The target is a polymerase beta nucleotidyltransferase domain-containing protein from Anaerolineae.

Target sequence: MSIDIKAAKKSFVARQQKRFEQQETIRIAVLDKVRKAIPAIVARYADVEAVYLFGSILRPGAFTYDSDIDVAVEKISAEEYFRLWQDLETALPDWAIDLRDLPPDTNFTRQIYRTGEKIYGG

Starting minibinder: MSRRERRERRRLRRFLLSVGVELVEEYRAEARASGELSEEEIERRLRQLPEVYRAVEDLLIANGFPRLSEEEMEAYRERVKEDILEYLEELLQ

Modelled complex:
């Protein structure tokens, strides 16, 4: 009994496309939600100058049910950092939040400025 | 990671965030009472806490801390604060 390589390849490709589409549906929905919810929360924090999304939420095909929502915040005190993180976890209970500050003159901060999506601030 | 593991890590995150809020308040109060540091120096030191917090969270996860109940975690609150402060002092050197 020989394997039909053409049929197996076609079936594999179809399964990968469906998986991609399912993951994209989730990513787009979550992205729309956080673009609205996070700025509304951050607005209570007077010293925050900017907030960015980064990581897999921004990349087609990369965001899964196990992914963190990666958020970077510019100009935040230590007290506000922990409180903002608590507020985000409360508001977005279905996903883990990874909140990062943006220290000046670091490769991380430069990368966020280059490739992140600013969702709050001027 | 399983649904259980996600819940355990989320529980640890909640605990550690509450520790972080308390620790900032306590550190600032003690530093001001000492009179040895300016407000600027106190805030400069506190700005290191996000890095310390992340390192301590990683270590606690690696040591199985997320498996603890909320009551068991709470029994460790003061020890966790001491560990965070010790690491902070190492970074400041």

All structures here are predictions, and effects on binding are judged from those models rather than measured.

## R10Y in helix 1

Does R10Y improve the fit to the target? No, predicted binding worsens sharply. The binder's R10 forms a salt bridge with target E89, hydrogen-bonds to the backbone of P93 and rests against A96. With tyrosine, the model finds no reliable placement for the binder, perhaps because an uncharged ring cannot reproduce those polar interactions.

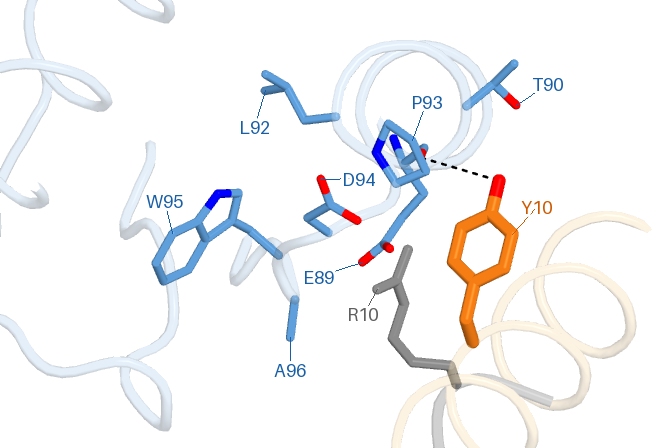
R10Y near target E89, P93 and A96, with the old side chain gray, the new one orange and target residues blue. The close-ups each come from a single predicted structure, whose polar contacts are dashed; the text follows the consensus of the predictions, so the two can differ.

## R13K in helix 1

Does R13K help or harm? It harms predicted binding badly. The binder's R13 lies against target W85 and hydrogen-bonds to the backbone of I97, whereas the lysine variant has no dependable binding mode. Lysine keeps the charge, so arginine's reach and flat guanidinium group probably matter.

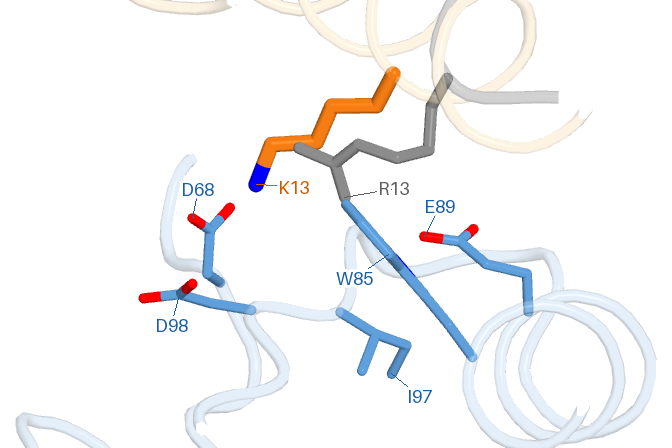
R13K beside target W85, E89 and I97.

## G20D in helix 1

Does binding rise after G20D? No, it is predicted to fall steeply. The binder's G20 only grazes target F82, and aspartate leaves the complex uncertain. Putting a charge against that hydrophobic ring likely costs it favorable contact with water.

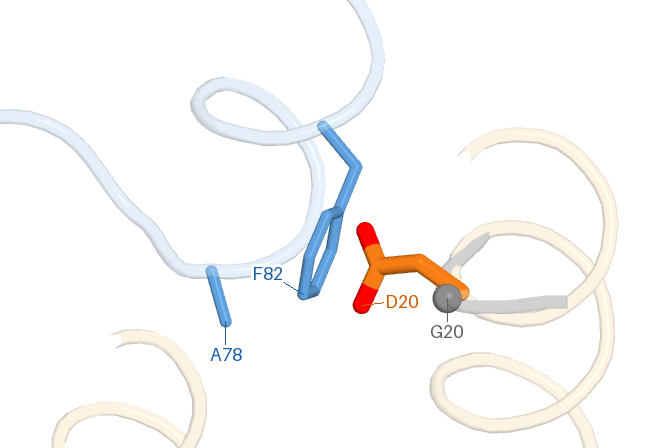
G20D laid onto the earlier design's pose, near target A78 and F82.

## V21L in helix 1

Does V21L reduce binding? Yes, the predicted loss is large. The binder's V21 nestles against target F82 and R83, but with leucine no convincing complex emerges. Both are hydrophobic, so the trouble may be shape: leucine branches farther from the backbone.

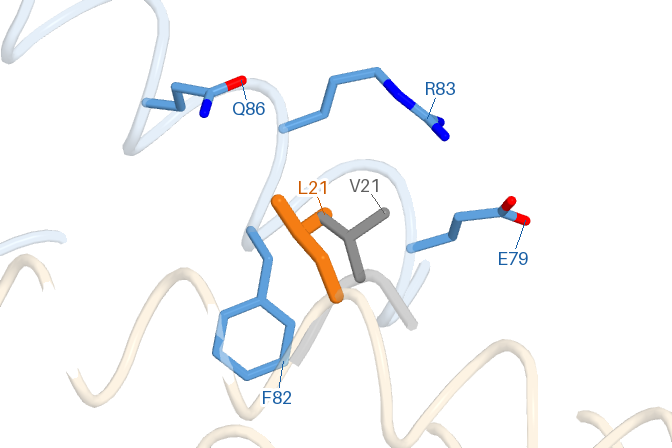
V21L among target E79, F82, R83 and Q86.

## Y53F in helix 2

Does Y53F make the surfaces more complementary? Yes, predicted binding improves. The binder's ring contacts target F82 and W85 both before and after, so no new partner explains the gain. Removing the hydroxyl plausibly suits these nonpolar neighbors. Y53F is carried forward as the best design so far.

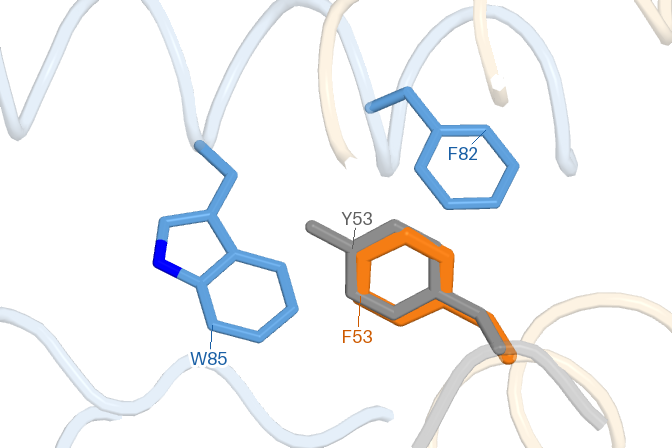
Y53F beside target F82 and W85.

## L59I in helix 2

Is L59I a help or a hindrance? A hindrance, with weaker computed binding than the best design so far. Neither side chain makes lasting contact with the target, so the interface offers no explanation. Isoleucine's lower preference for helices might unsettle the binder itself.

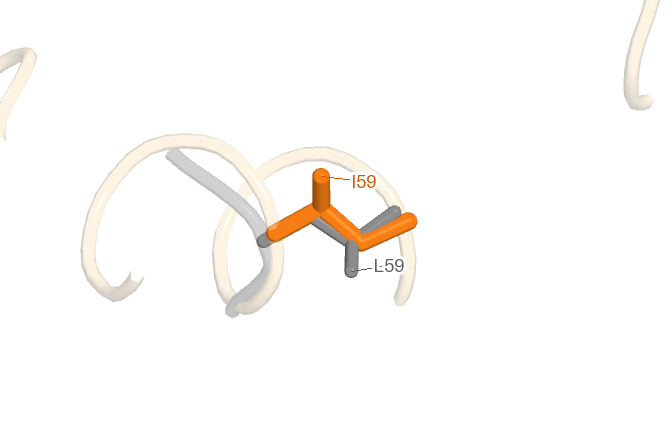
L59I, with no target residue close enough to draw.

## R13M in helix 1

Does binding go up with R13M? No, the prediction drops a long way, and the binder's position becomes uncertain. Methionine could in principle cover target W85, but it has neither arginine's charge nor a side-chain donor for the I97 backbone.

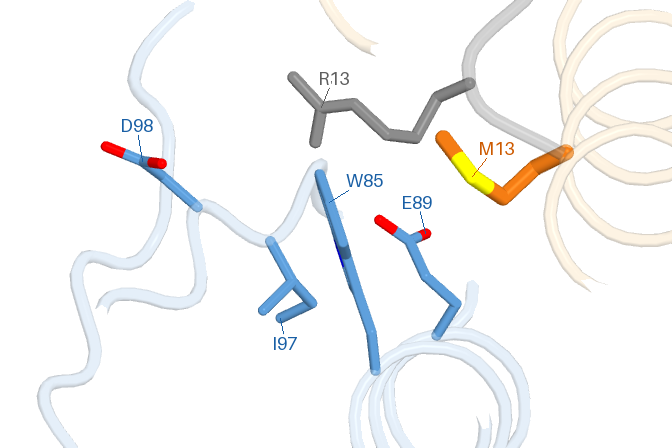
R13M near target W85, E89 and I97.

## R13K alongside F53

Does R13K weaken binding now that the binder carries F53? Yes, predicted binding is far below the best design so far. Arginine's contacts with target W85 and I97 again give way to an unresolved complex, suggesting that charge alone is insufficient.

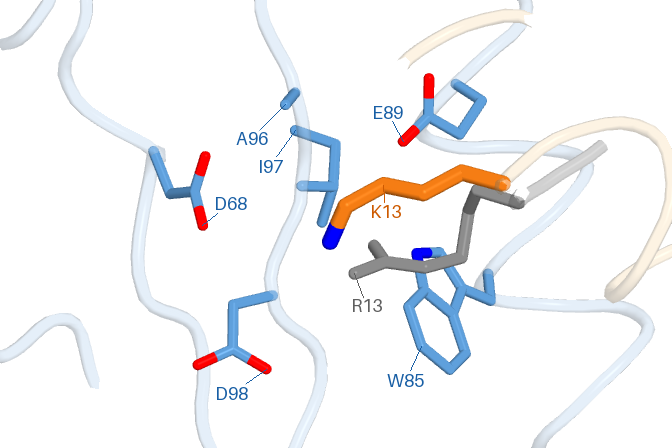
R13K near target W85, E89, A96 and I97.

## S18A in helix 1

Does S18A give a better fit? No, modelled binding is much worse, with no trustworthy arrangement of the two proteins. The binder's S18 only brushes target Q86, and alanine usually sits well in helices. So light a contact does not explain the size of the loss.

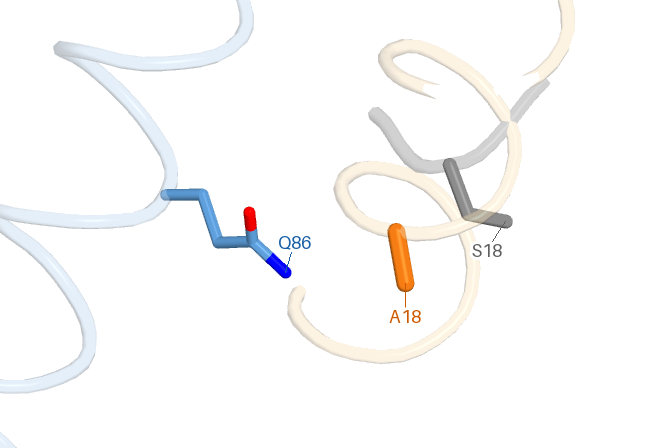
S18A beside target Q86.

## G20R in helix 1

Does G20R help or hurt? It hurts predicted binding severely. Glycine's faint contact with target F82 gives way to a complex the model cannot settle. A positive charge appears no more welcome beside this ring than aspartate's negative one.

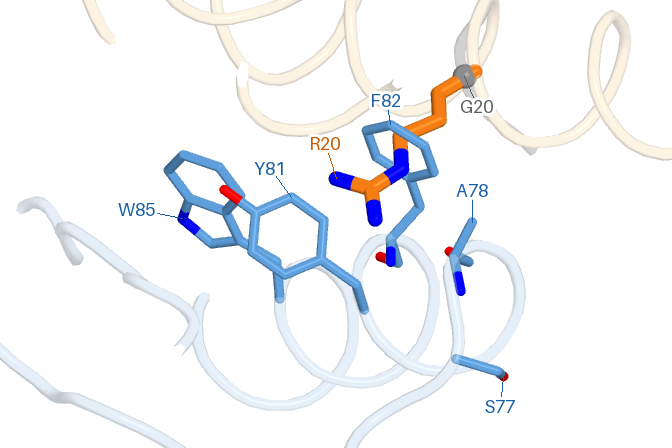
G20R laid onto the earlier design's pose, near target Y81, F82 and W85.

## G20E in helix 1

Does binding increase with G20E? No, it falls sharply in the prediction, and the binder has no clear placement. Glutamate reaches farther than aspartate, but probably still brings a carboxylate against target F82, which glycine scarcely meets.

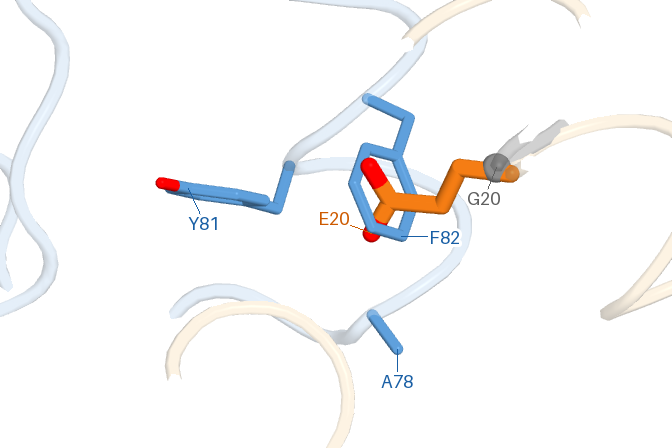
G20E laid onto the earlier design's pose, near target A78, Y81 and F82.

## R13V in helix 1

Does R13V cost binding? Yes, the predicted cost is heavy, and the binding mode becomes doubtful. Valine's side chain cannot hydrogen-bond to target I97 and offers W85 little surface. Together with lysine and methionine, it suggests this site needs arginine's combination of length, charge and hydrogen-bonding geometry.

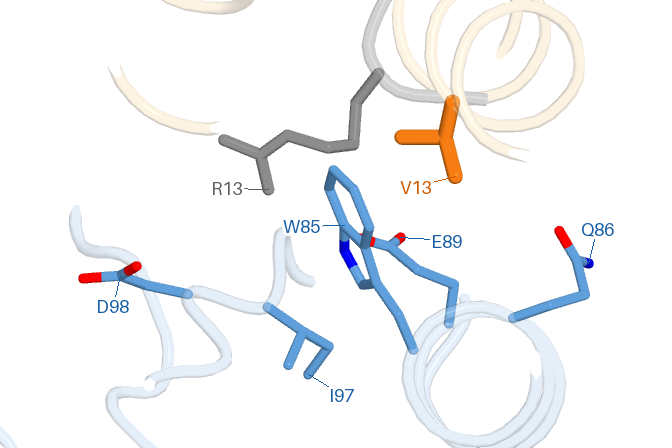
R13V near target W85, E89 and I97.

## M1F at the N-terminus

Does M1F improve complementarity? No, predicted binding worsens. In this binder loop, methionine and phenylalanine both just skim target D66. Elsewhere, binder R10 loses contact with target A96, and binder P50 with target D101. The ring gains nothing evident and may shift how the binder sits.

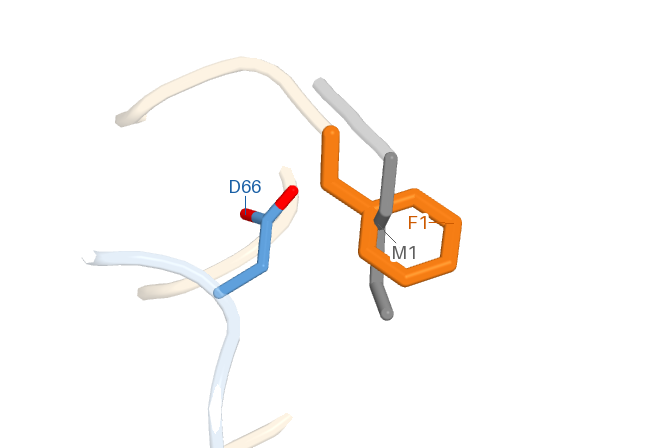
M1F near target D66.

## G20M in helix 1

Is G20M helpful or harmful? Helpful, with stronger predicted binding. Where glycine hardly reached target F82, methionine packs against it. Since aspartate, glutamate and arginine all fared badly, the space seems to suit a flexible, nonpolar side chain.

Other contacts shift too. Binder E43 now meets target S77 and hydrogen-bonds to the A78 backbone, while binder P50 gains target F82 and loses D101. Binder R10 gives up its salt bridge with target E89, and binder V24 its contact with target A78. G20M joins Y53F in the best design so far.

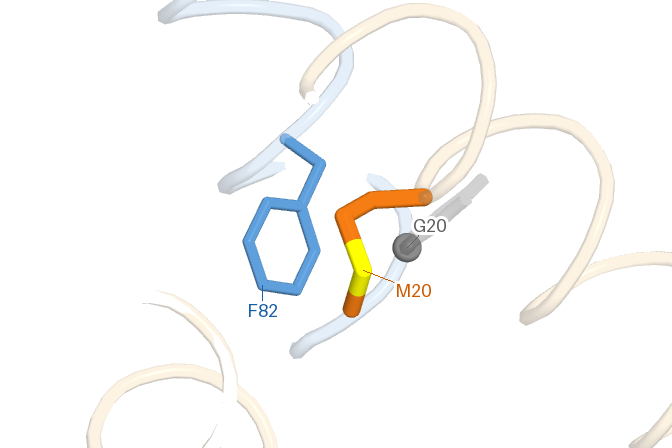
G20M beside target F82.

## L49F in helix 2

Does binding rise with L49F? No, it is predicted to fall. Both side chains touch target F82. Binder R28 gains packing against target E79, but binder E43 loses its hold on target S77 and A78. The larger ring may nudge helix 2 away from that edge.

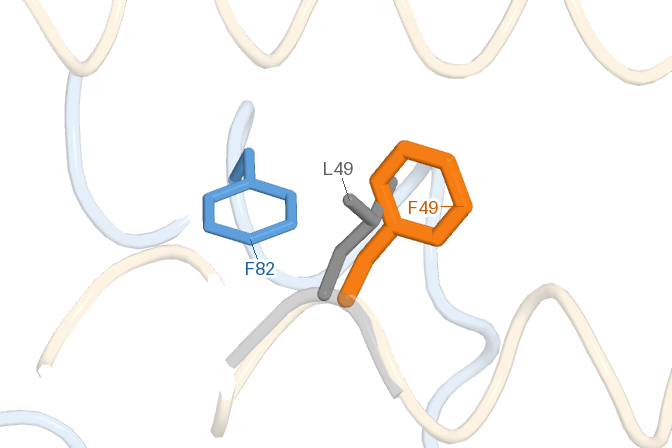
L49F beside target F82.

## I84A in helix 3

Does I84A reduce binding? Yes, computed binding weakens. Neither isoleucine nor alanine keeps contact with the target, yet binder P50 comes away from target F82. Trimming this side chain may remove internal support for the binding helices.

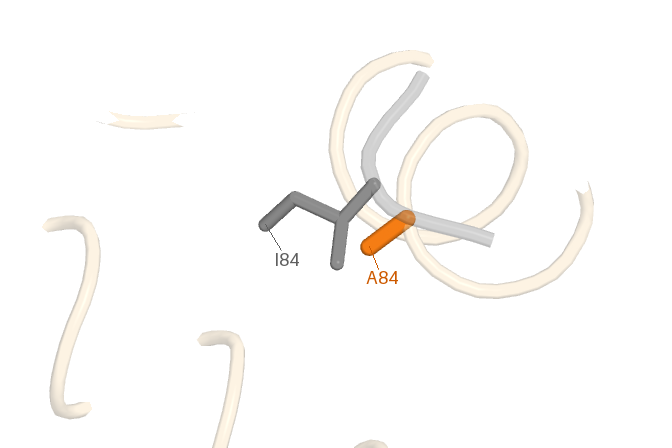
I84A, with no target residue within drawing range.

## V21I in helix 1

Does V21I improve the fit? No, predicted binding is essentially unchanged. Isoleucine keeps valine's contacts with target F82 and R83 and adds Q86, without clear benefit. It shares valine's branching near the backbone, which may be why it is tolerated where leucine, tested in the starting design, was not. Valine stays.

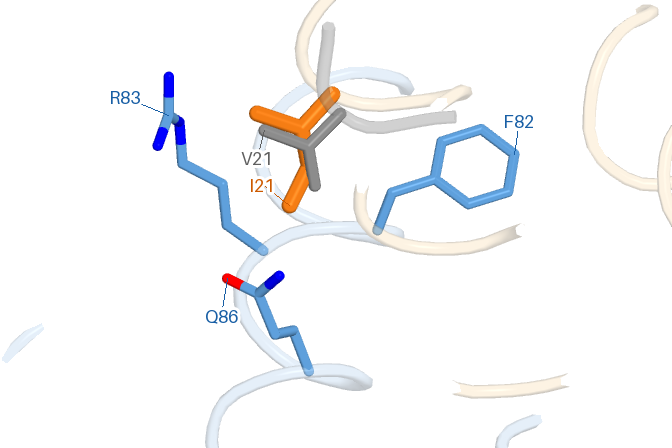
V21I among target F82, R83 and Q86.

## What the target wants

The best design overall combines G20M+Y53F. It has a confidently modelled interface and is predicted to bind far better than the start.

Final sequence: MSRRERRERRRLRRFLLSVMVELVEEYRAEARASGELSEEEIERRLRQLPEVFRAVEDLLIANGFPRLSEEEMEAYRERVKEDILEYLEELLQ

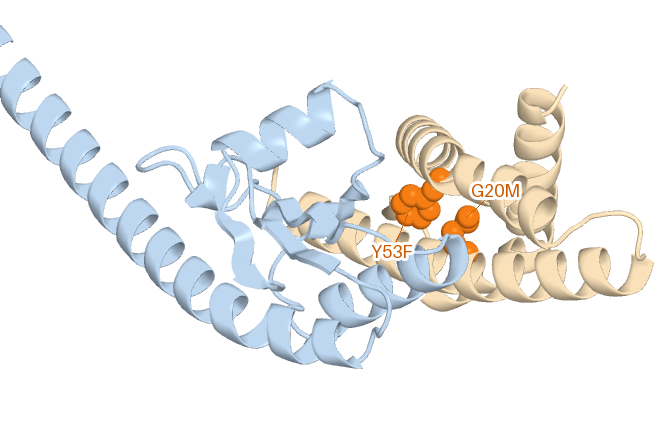
The whole final complex, with the target pale blue, the binder pale orange and side chains that differ from the start as orange spheres.

The predictions favor a nonpolar surface around target F82 and W85. Binder M20, V21, V24, L49, P50 and F53 surround F82, while L17 and F53 cover W85. Methionine suits position 20, phenylalanine 53, leucine 49, and valine or isoleucine 21.

Around that patch, they favor keeping the binder's arginines. R13 lies on target W85, hydrogen-bonds to the I97 backbone and, in the final model, pairs with E89. Binder R6 and R28 form salt bridges with target D66 and E79, and binder R54 bonds to target Y81, D98 and the L99 backbone, though these positions were never varied. Neither were binder E25, which pairs with target R83, and binder E43, which holds the target's A78 backbone.

In the binder, the predictions argue against charge at 20, leucine at 21, a ring at 49 or 10, and replacing R13, even with lysine. They also favor leaving M1, S18, L59 and I84 alone, although these residues have little or no contact with the target.